# Designing a nanobody against a VOC family protein

The target is a VOC family protein from a Deltaproteobacteria bacterium. Its binding site spans helices and loops, where hydrophobic side chains lie among charged ones.

Target sequence: MMQLDHTIIPVKNKEEAAGLITKLFGLPNPETTGHFCAVKINDSLTFDFANSKNINSHHYAFWVDTKTFKEILGKVRAEKIIIGSKPLERDDQVGERENSKHFYFFDPDGHNWEVMVRK

Starting nanobody sequence: QVQLQESGGGLVQAGDSLRLSCTTSGSISSIKTVGWFRQAPGEEREFGASIFRNGGTNYADSVKGRFTISRDNAKNTVYLQMNSLKAEDTAVYYCAASESYAYRKAEYYDYWGQGTQVTVSS

The two are predicted to dock like this:
Amino acid sequence: MMQLDHTIIPVKNKEEAAGLITKLFGLPNPETTGHFCAVKINDSLTFDFANSKNINSHHYAFWVDTKTFKEILGKVRAEKIIIGSKPLERDDQVGERENSKHFYFFDPDGHNWEVMVRK
Amino acid sequence: QVQLQESGGGLVQAGDSLRLSCTTSGSISSIKTVGWFRQAPGEEREFGASIFRNGGTNYADSVKGRFTISRDNAKNTVYLQMNSLKAEDTAVYYCAASESYAYRKAEYYDYWGQGTQVTVSS
């Protein structure tokens, strides 16, 4: 079975970006190792934030439980980051599908984050 | 407290360029976003552009490609370069600052300047 172990997230300031993501997602503090500011997403996945002069927006989506969904949504709103019900919209609404809820937000580097919960 | 001072407004002809400046002072270390809003007579204040402290920028569709927001951290100054000006760009332009990663919602901006008039004659 293949698992994604890590990926590099290009950002303008790795400490600021990693700090924001750990704050919003309720994750352990980042660890700086050389070129990377590493954020442990879960037991098997690390995001390595790295400084870059040119940044293309990427999309990152997570399934979470109901408690985590509410906590992340609350923290995103406390930072006054506008959420969206669709990938490119900033309508400040949680989206719904038949068996799930979700929302999107953009970070200061332009990356698009999605948080989803079943039922 | 944070204070914002706009400058650079004036009367120009359609097709001209103009650069606005917004100098911030006071307790500015908490500021994460600086933005420019504009208000034409009889209309609501509308989002123009914003810049995050990391340099990331956002633009309203009506100005995208013509306006450029930038910052000079050494001078605590944010600039709005306005190119290819049109009569509909005539407005009072307000600088605003937020302690959050505010985008286009004026109510998310905590501090406001007095405004500078831009008039574009046809």

Nothing here has been assayed; every structure and every effect on binding is a model's prediction. Residues are numbered sequentially along each chain, not by an antibody scheme. Each candidate edits the working design, meaning the best nanobody so far, and is compared with it.

## Where CDR3 and CDR2 meet the target's Pro108

Does changing tyrosine 101 to tryptophan, in the binder's CDR3 loop, tighten binding? Yes, the prediction is a tighter hold. The tyrosine rests against the target's Leu20 and Pro108. Tryptophan keeps both, reaches the target's Glu16 and Ile81, and adds a hydrogen bond between its backbone and that of the target's Glu79. The larger ring system probably fills this partly hydrophobic patch better. Trp101 joins the working design.

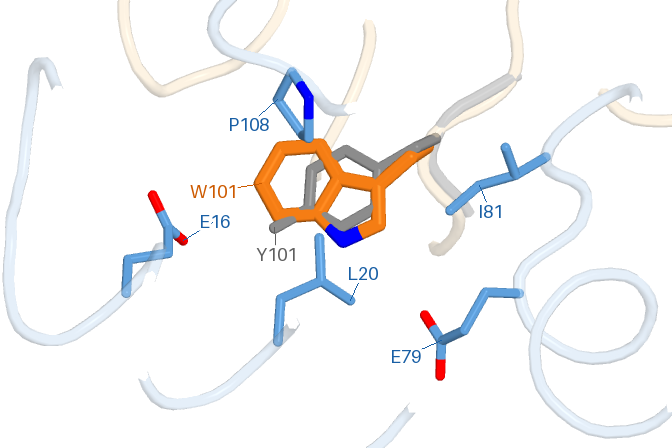
Tyrosine 101 to tryptophan, with the old side chain gray, the new one orange, and the target's Glu16, Leu20, Glu79, Ile81 and Pro108 blue. These views use one predicted model apiece and draw its polar contacts as dashes; a bond that most other predictions lack is treated as absent in the text.

Is a candidate with asparagine 54 to leucine, in CDR2, a stronger binder, a weaker one or no different? Much weaker, by prediction. The asparagine lies against the target's Lys12 and Pro108 and hydrogen-bonds to that proline's backbone and to neighboring Asp109. Leucine's side chain cannot make such bonds, which may be why the model finds no reliable placement for this candidate.

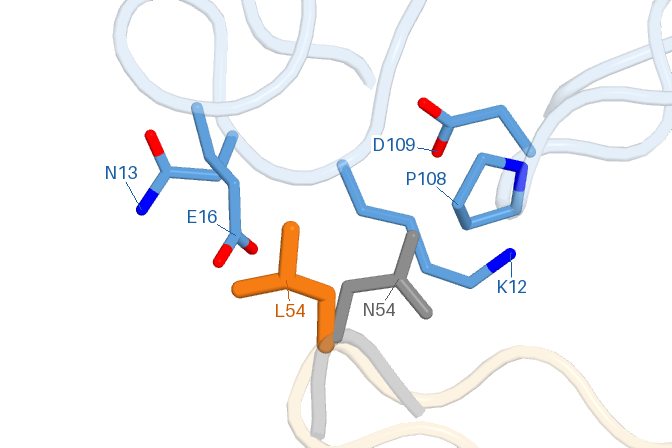
Asparagine 54 to leucine, overlaid on the earlier pose near the target's Lys12, Pro108 and Asp109.

Would changing glycine 55 to arginine, next along CDR2, improve the binder? Probably not; it looks worse. Both residues only graze the target's Lys12, so the contacts do not explain the drop. Lost backbone flexibility or a positive charge near that lysine could contribute.

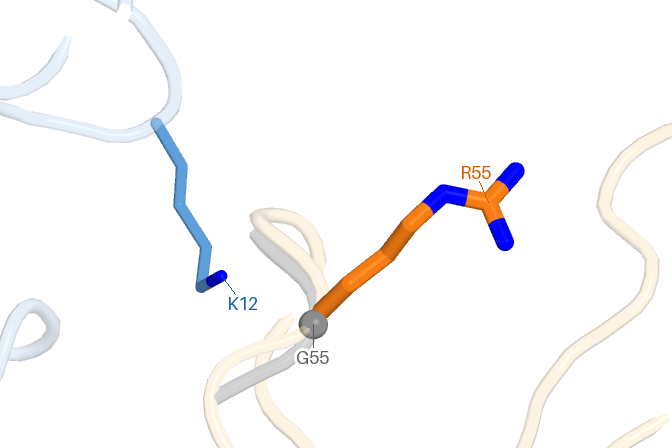
Glycine 55 to arginine beside the target's Lys12.

Should we expect asparagine 58 to tryptophan in CDR2, together with serine 100 to tryptophan in CDR3, to keep, gain or lose binding? A large loss is predicted. The asparagine only brushes the target's Arg90, while the serine sits against the target's Lys80. With both tryptophans present, no dependable complex emerges. Crowding is plausible, but neither edit can be blamed alone.

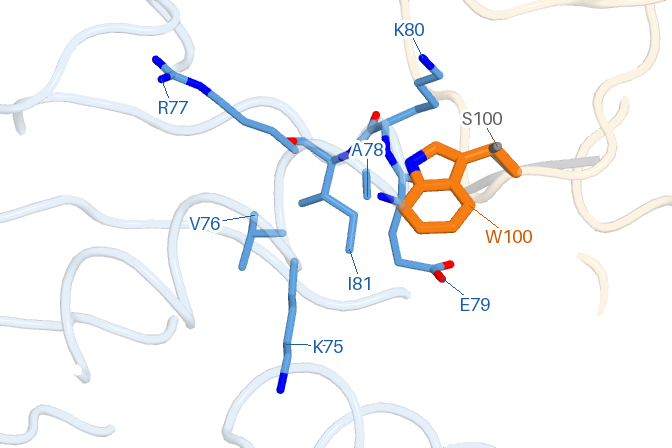
Serine 100 to tryptophan, overlaid on the earlier pose beside the target's stretch from Lys75 to Ile81.

## Aromatic rings and charged partners

Does changing tyrosine 103 to glutamate, in CDR3, compromise binding? It doesn't; predicted binding strengthens. The tyrosine leans on the target's Ile82 and Arg90. Glutamate gives up the isoleucine but stays against the arginine and forms a salt bridge with it. That pairing seems to outweigh a new drawback, the binder's Arg104 now lying close to the same positive charge. Glu103 is carried forward.

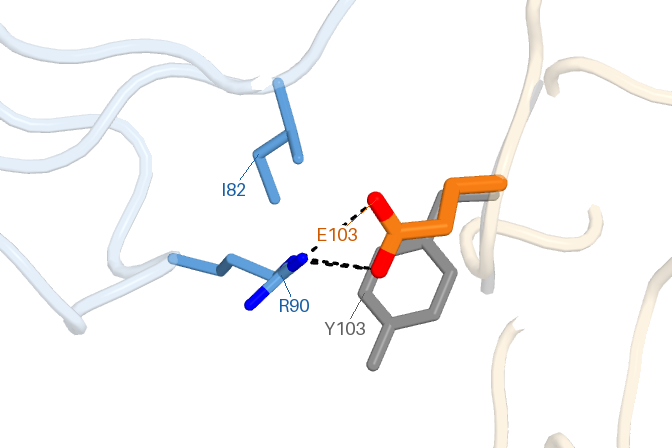
Tyrosine 103 to glutamate with the target's Ile82 and Arg90.

Does the nanobody hold on more tightly with phenylalanine 52 to leucine in CDR2? No, it is predicted to bind far less tightly. The phenylalanine lies against the target's Pro108, whereas the leucine candidate cannot be placed with confidence. Aromatic faces pair well with proline rings, so hydrophobicity alone may not suffice here.

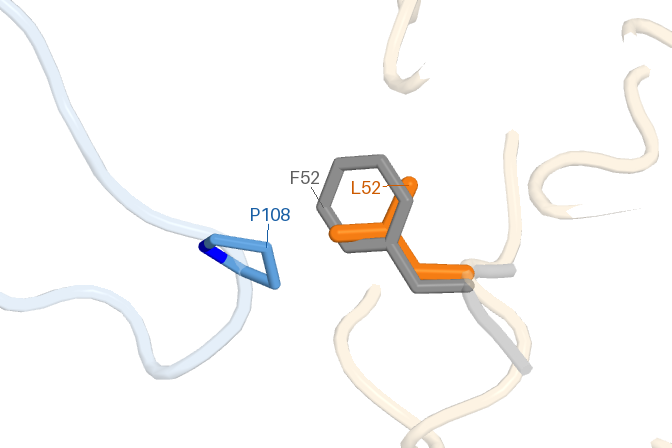
Phenylalanine 52 to leucine beside the target's Pro108.

Where does arginine 104 to glutamate, in CDR3, belong: stronger, weaker or unchanged? Weaker, the model predicts. The arginine presses against the target's Arg90 despite their like charges, and glutamate replaces that contact with a salt bridge. However, the binder's Trp101 also loses touch with the target's Ile81. The new charge pair may not repay the lost packing.

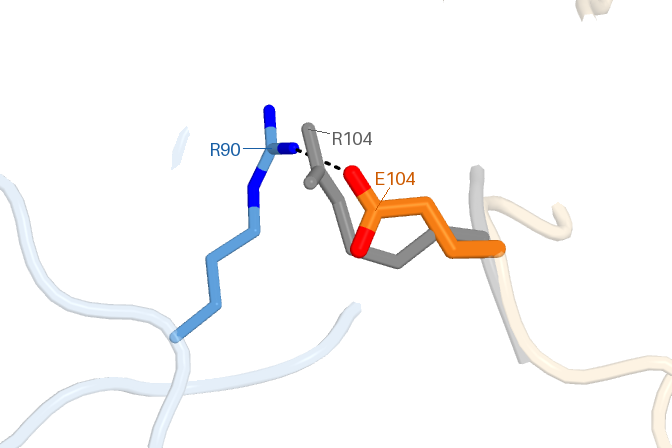
Arginine 104 to glutamate with the target's Arg90.

Would phenylalanine 52 to tyrosine in CDR2, combined with tyrosine 108 to aspartate in CDR3, make a better binder? Probably, yes. The partners stay the same, with position 52 against the target's Pro108 and position 108 against its Lys80. Tyrosine preserves the aromatic ring, and aspartate may suit the lysine's charge, although no salt bridge appears. Neither edit can be credited separately, and both enter the working design.

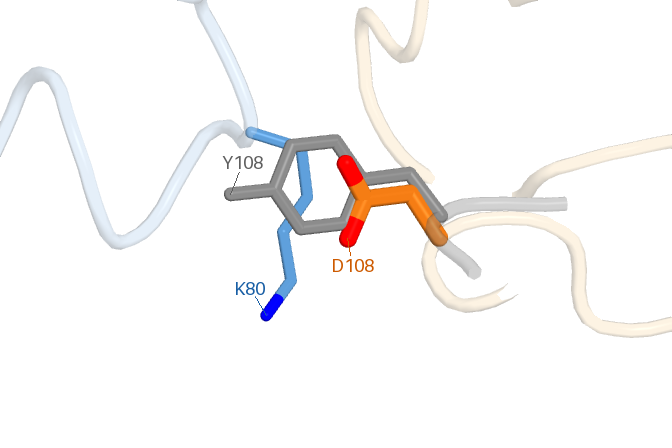
Tyrosine 108 to aspartate beside the target's Lys80.

## CDR2 along the target's Glu16, Pro108 and Asp109

Is a candidate with arginine 53 to lysine expected to keep, gain or lose binding? It is expected to lose binding. Both side chains form a salt bridge with the target's Glu16, but only arginine also nestles against it. Its broad, flat tip apparently offers something beyond charge.

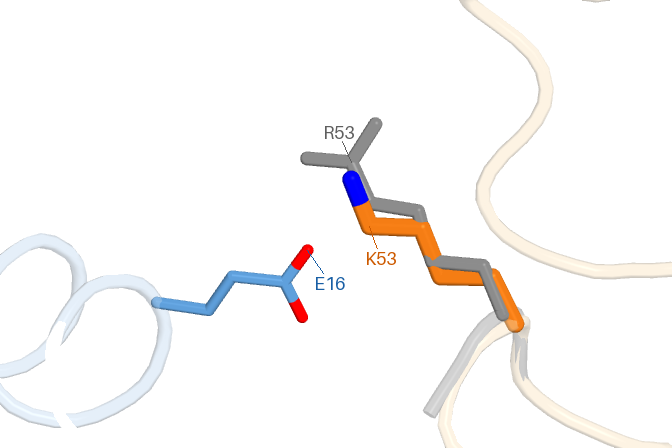
Arginine 53 to lysine with the target's Glu16.

Is binding compromised by changing tyrosine 52 to lysine? Yes, severely, according to the prediction. The ring that covers the target's Pro108 gives way to a flexible, charged chain, and the model settles on no trustworthy arrangement. Together with the leucine result, this suggests that the position needs an aromatic ring.

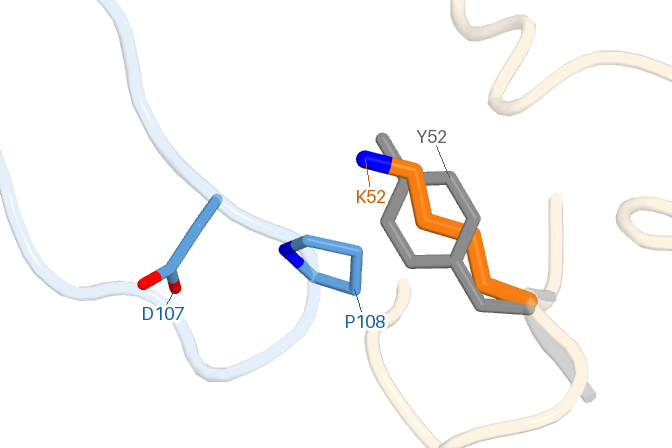
Tyrosine 52 to lysine, overlaid on the earlier pose near the target's Asp107 and Pro108.

Does asparagine 54 to phenylalanine give a tighter complex? No, predicted binding is far looser, and the binder's placement becomes uncertain. Like leucine, phenylalanine lacks the amide that can hydrogen-bond to the target's Asp109 and Pro108 backbone. Both results point to a polar fit that hydrophobic bulk cannot replace.

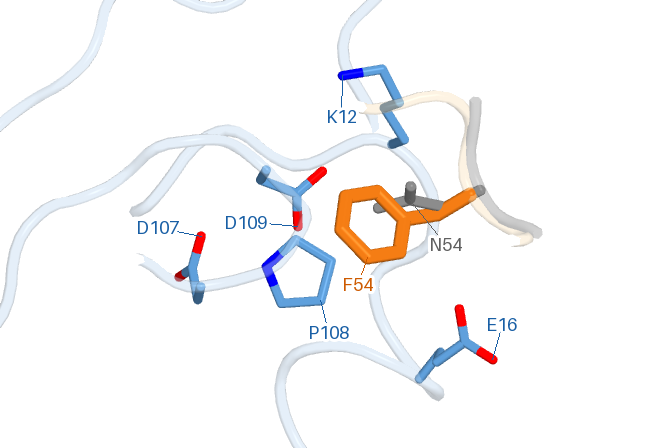
Asparagine 54 to phenylalanine, overlaid on the earlier pose near the target's Lys12, Pro108 and Asp109.

## Around the target's Lys80

Does serine 100 to aspartate, in CDR3, count as stronger, weaker or unchanged? Computed binding is much weaker. The serine touches the target's Lys80, so an acid might seem a natural partner, yet no convincing complex results. The target's adjacent Glu79 could repel it, or the space may be too tight.

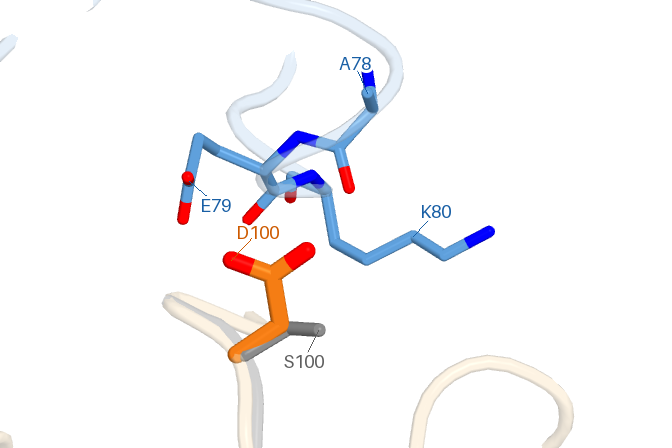
Serine 100 to aspartate, overlaid on the earlier pose beside the target's Ala78, Glu79 and Lys80.

Would serine 100 to tyrosine improve the binder? Probably not; it looks far worse. A large ring replaces the small side chain against the target's Lys80, and the model cannot position the binder reliably. Tyrosine, aspartate and the tryptophan of the earlier paired edit are all larger than serine, so limited room is a reasonable inference.

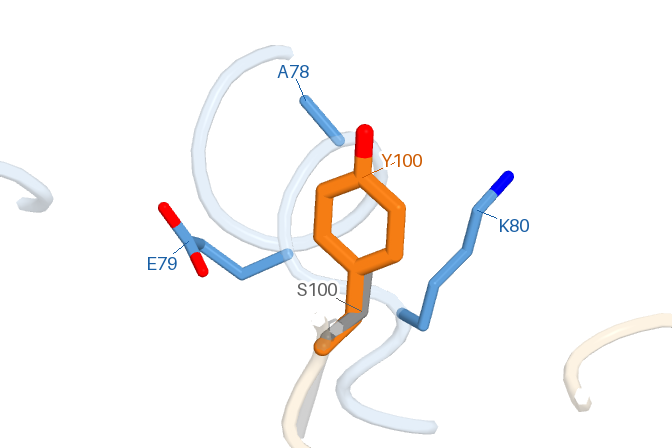
Serine 100 to tyrosine, overlaid on the earlier pose beside the target's Ala78, Glu79 and Lys80.

With arginine 53 to serine in CDR2 and aspartate 108 to valine in CDR3, is binding kept, gained or lost? A heavy loss is expected. Serine hardly reaches the target's Glu16, so the arginine's salt bridge and close fit disappear. Valine still meets the target's Lys80, though without a negative charge. The contacts make position 53 the likelier cause, but the effects cannot be separated.

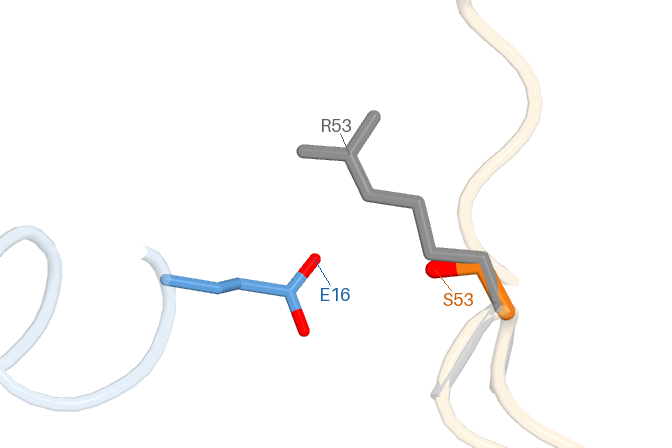
Arginine 53 to serine with the target's Glu16.

## The target's loops at Ile82 and Lys12

Does changing lysine 105 to tyrosine, in CDR3, compromise binding? Yes, the predicted damage is large. The lysine lies along the target's Ile82 and forms a salt bridge with its Asp92, suiting both a hydrophobic and an acidic neighbor. Tyrosine cannot supply the charge, which may explain why this candidate has no credible bound arrangement.

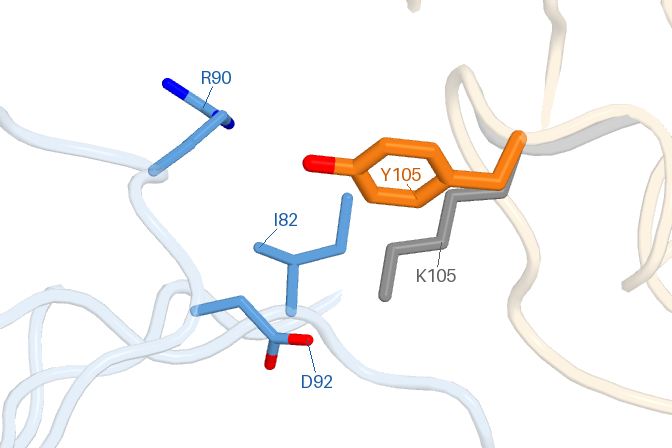
Lysine 105 to tyrosine, overlaid on the earlier pose near the target's Ile82, Arg90 and Asp92.

Does glycine 56 to methionine, in CDR2, tighten binding? No, modelled binding is about as tight as before. The glycine skims the target's Lys12 and Pro108, while methionine settles against its Lys12 and Asp109. Meanwhile, the binder's Asn54 loses its packing against that proline, so gain and loss may cancel. The working design keeps glycine.

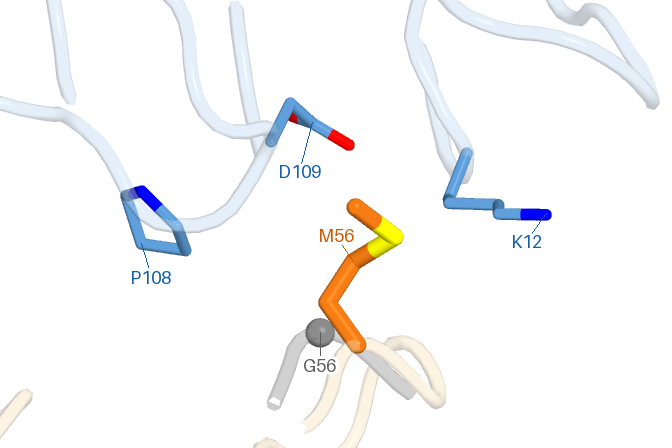
Glycine 56 to methionine with the target's Lys12, Pro108 and Asp109.

Is the binder stronger, weaker or unchanged with arginine 104 to tyrosine in CDR3? Far weaker, the model predicts. In the working design, the arginine rests on the target's Ile82, near its Arg90. Tyrosine removes the like charge but leaves the complex poorly defined. Since glutamate also fares worse, arginine's long, flexible chain may matter more than the repulsion.

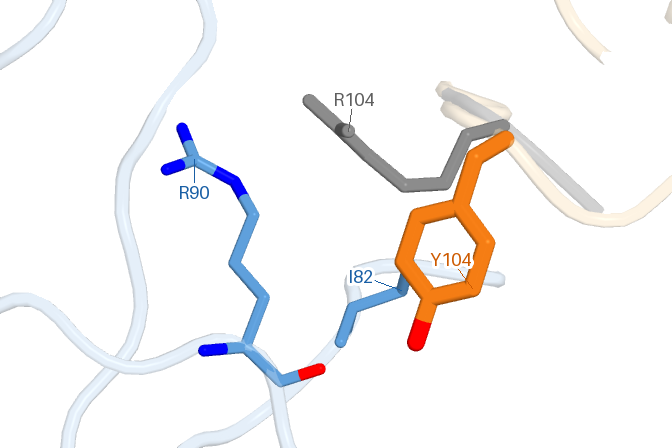
Arginine 104 to tyrosine, overlaid on the earlier pose near the target's Ile82 and Arg90.

## The whole interface

The best design carries phenylalanine 52 to tyrosine, tyrosine 101 to tryptophan, tyrosine 103 to glutamate and tyrosine 108 to aspartate. It is predicted to be far better than the starting nanobody, and its interface is modelled with confidence.

Final nanobody sequence: QVQLQESGGGLVQAGDSLRLSCTTSGSISSIKTVGWFRQAPGEEREFGASIYRNGGTNYADSVKGRFTISRDNAKNTVYLQMNSLKAEDTAVYYCAASESWAERKAEDYDYWGQGTQVTVSS

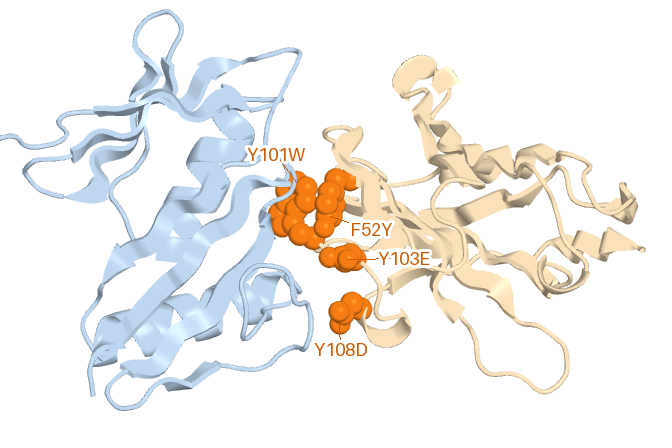
The final complex, with the target pale blue, the binder pale orange and the side chains that differ from the start as orange spheres.

In the binder's CDR2, the predictions favor an aromatic ring at 52 against the target's Pro108, arginine at 53 for its Glu16, and asparagine at 54 for hydrogen bonds to its Pro108 backbone and Asp109. In CDR3, they favor a small serine at 100 beside the target's Lys80 and tryptophan at 101 across its Leu20, Ile81 and Pro108. They also favor glutamate at 103 for the target's Arg90, arginine at 104 along its Ile82, and lysine at 105 reaching its Asp92. Aspartate at 108 is supported only through paired edits.

The predictions argue against hydrophobic replacements at binder position 54, larger side chains at 100, arginine at 55, and giving up the ring at 52 or the native basic residues at 53, 104 and 105. They suggest judging each new charge pair alongside the packing it may cost.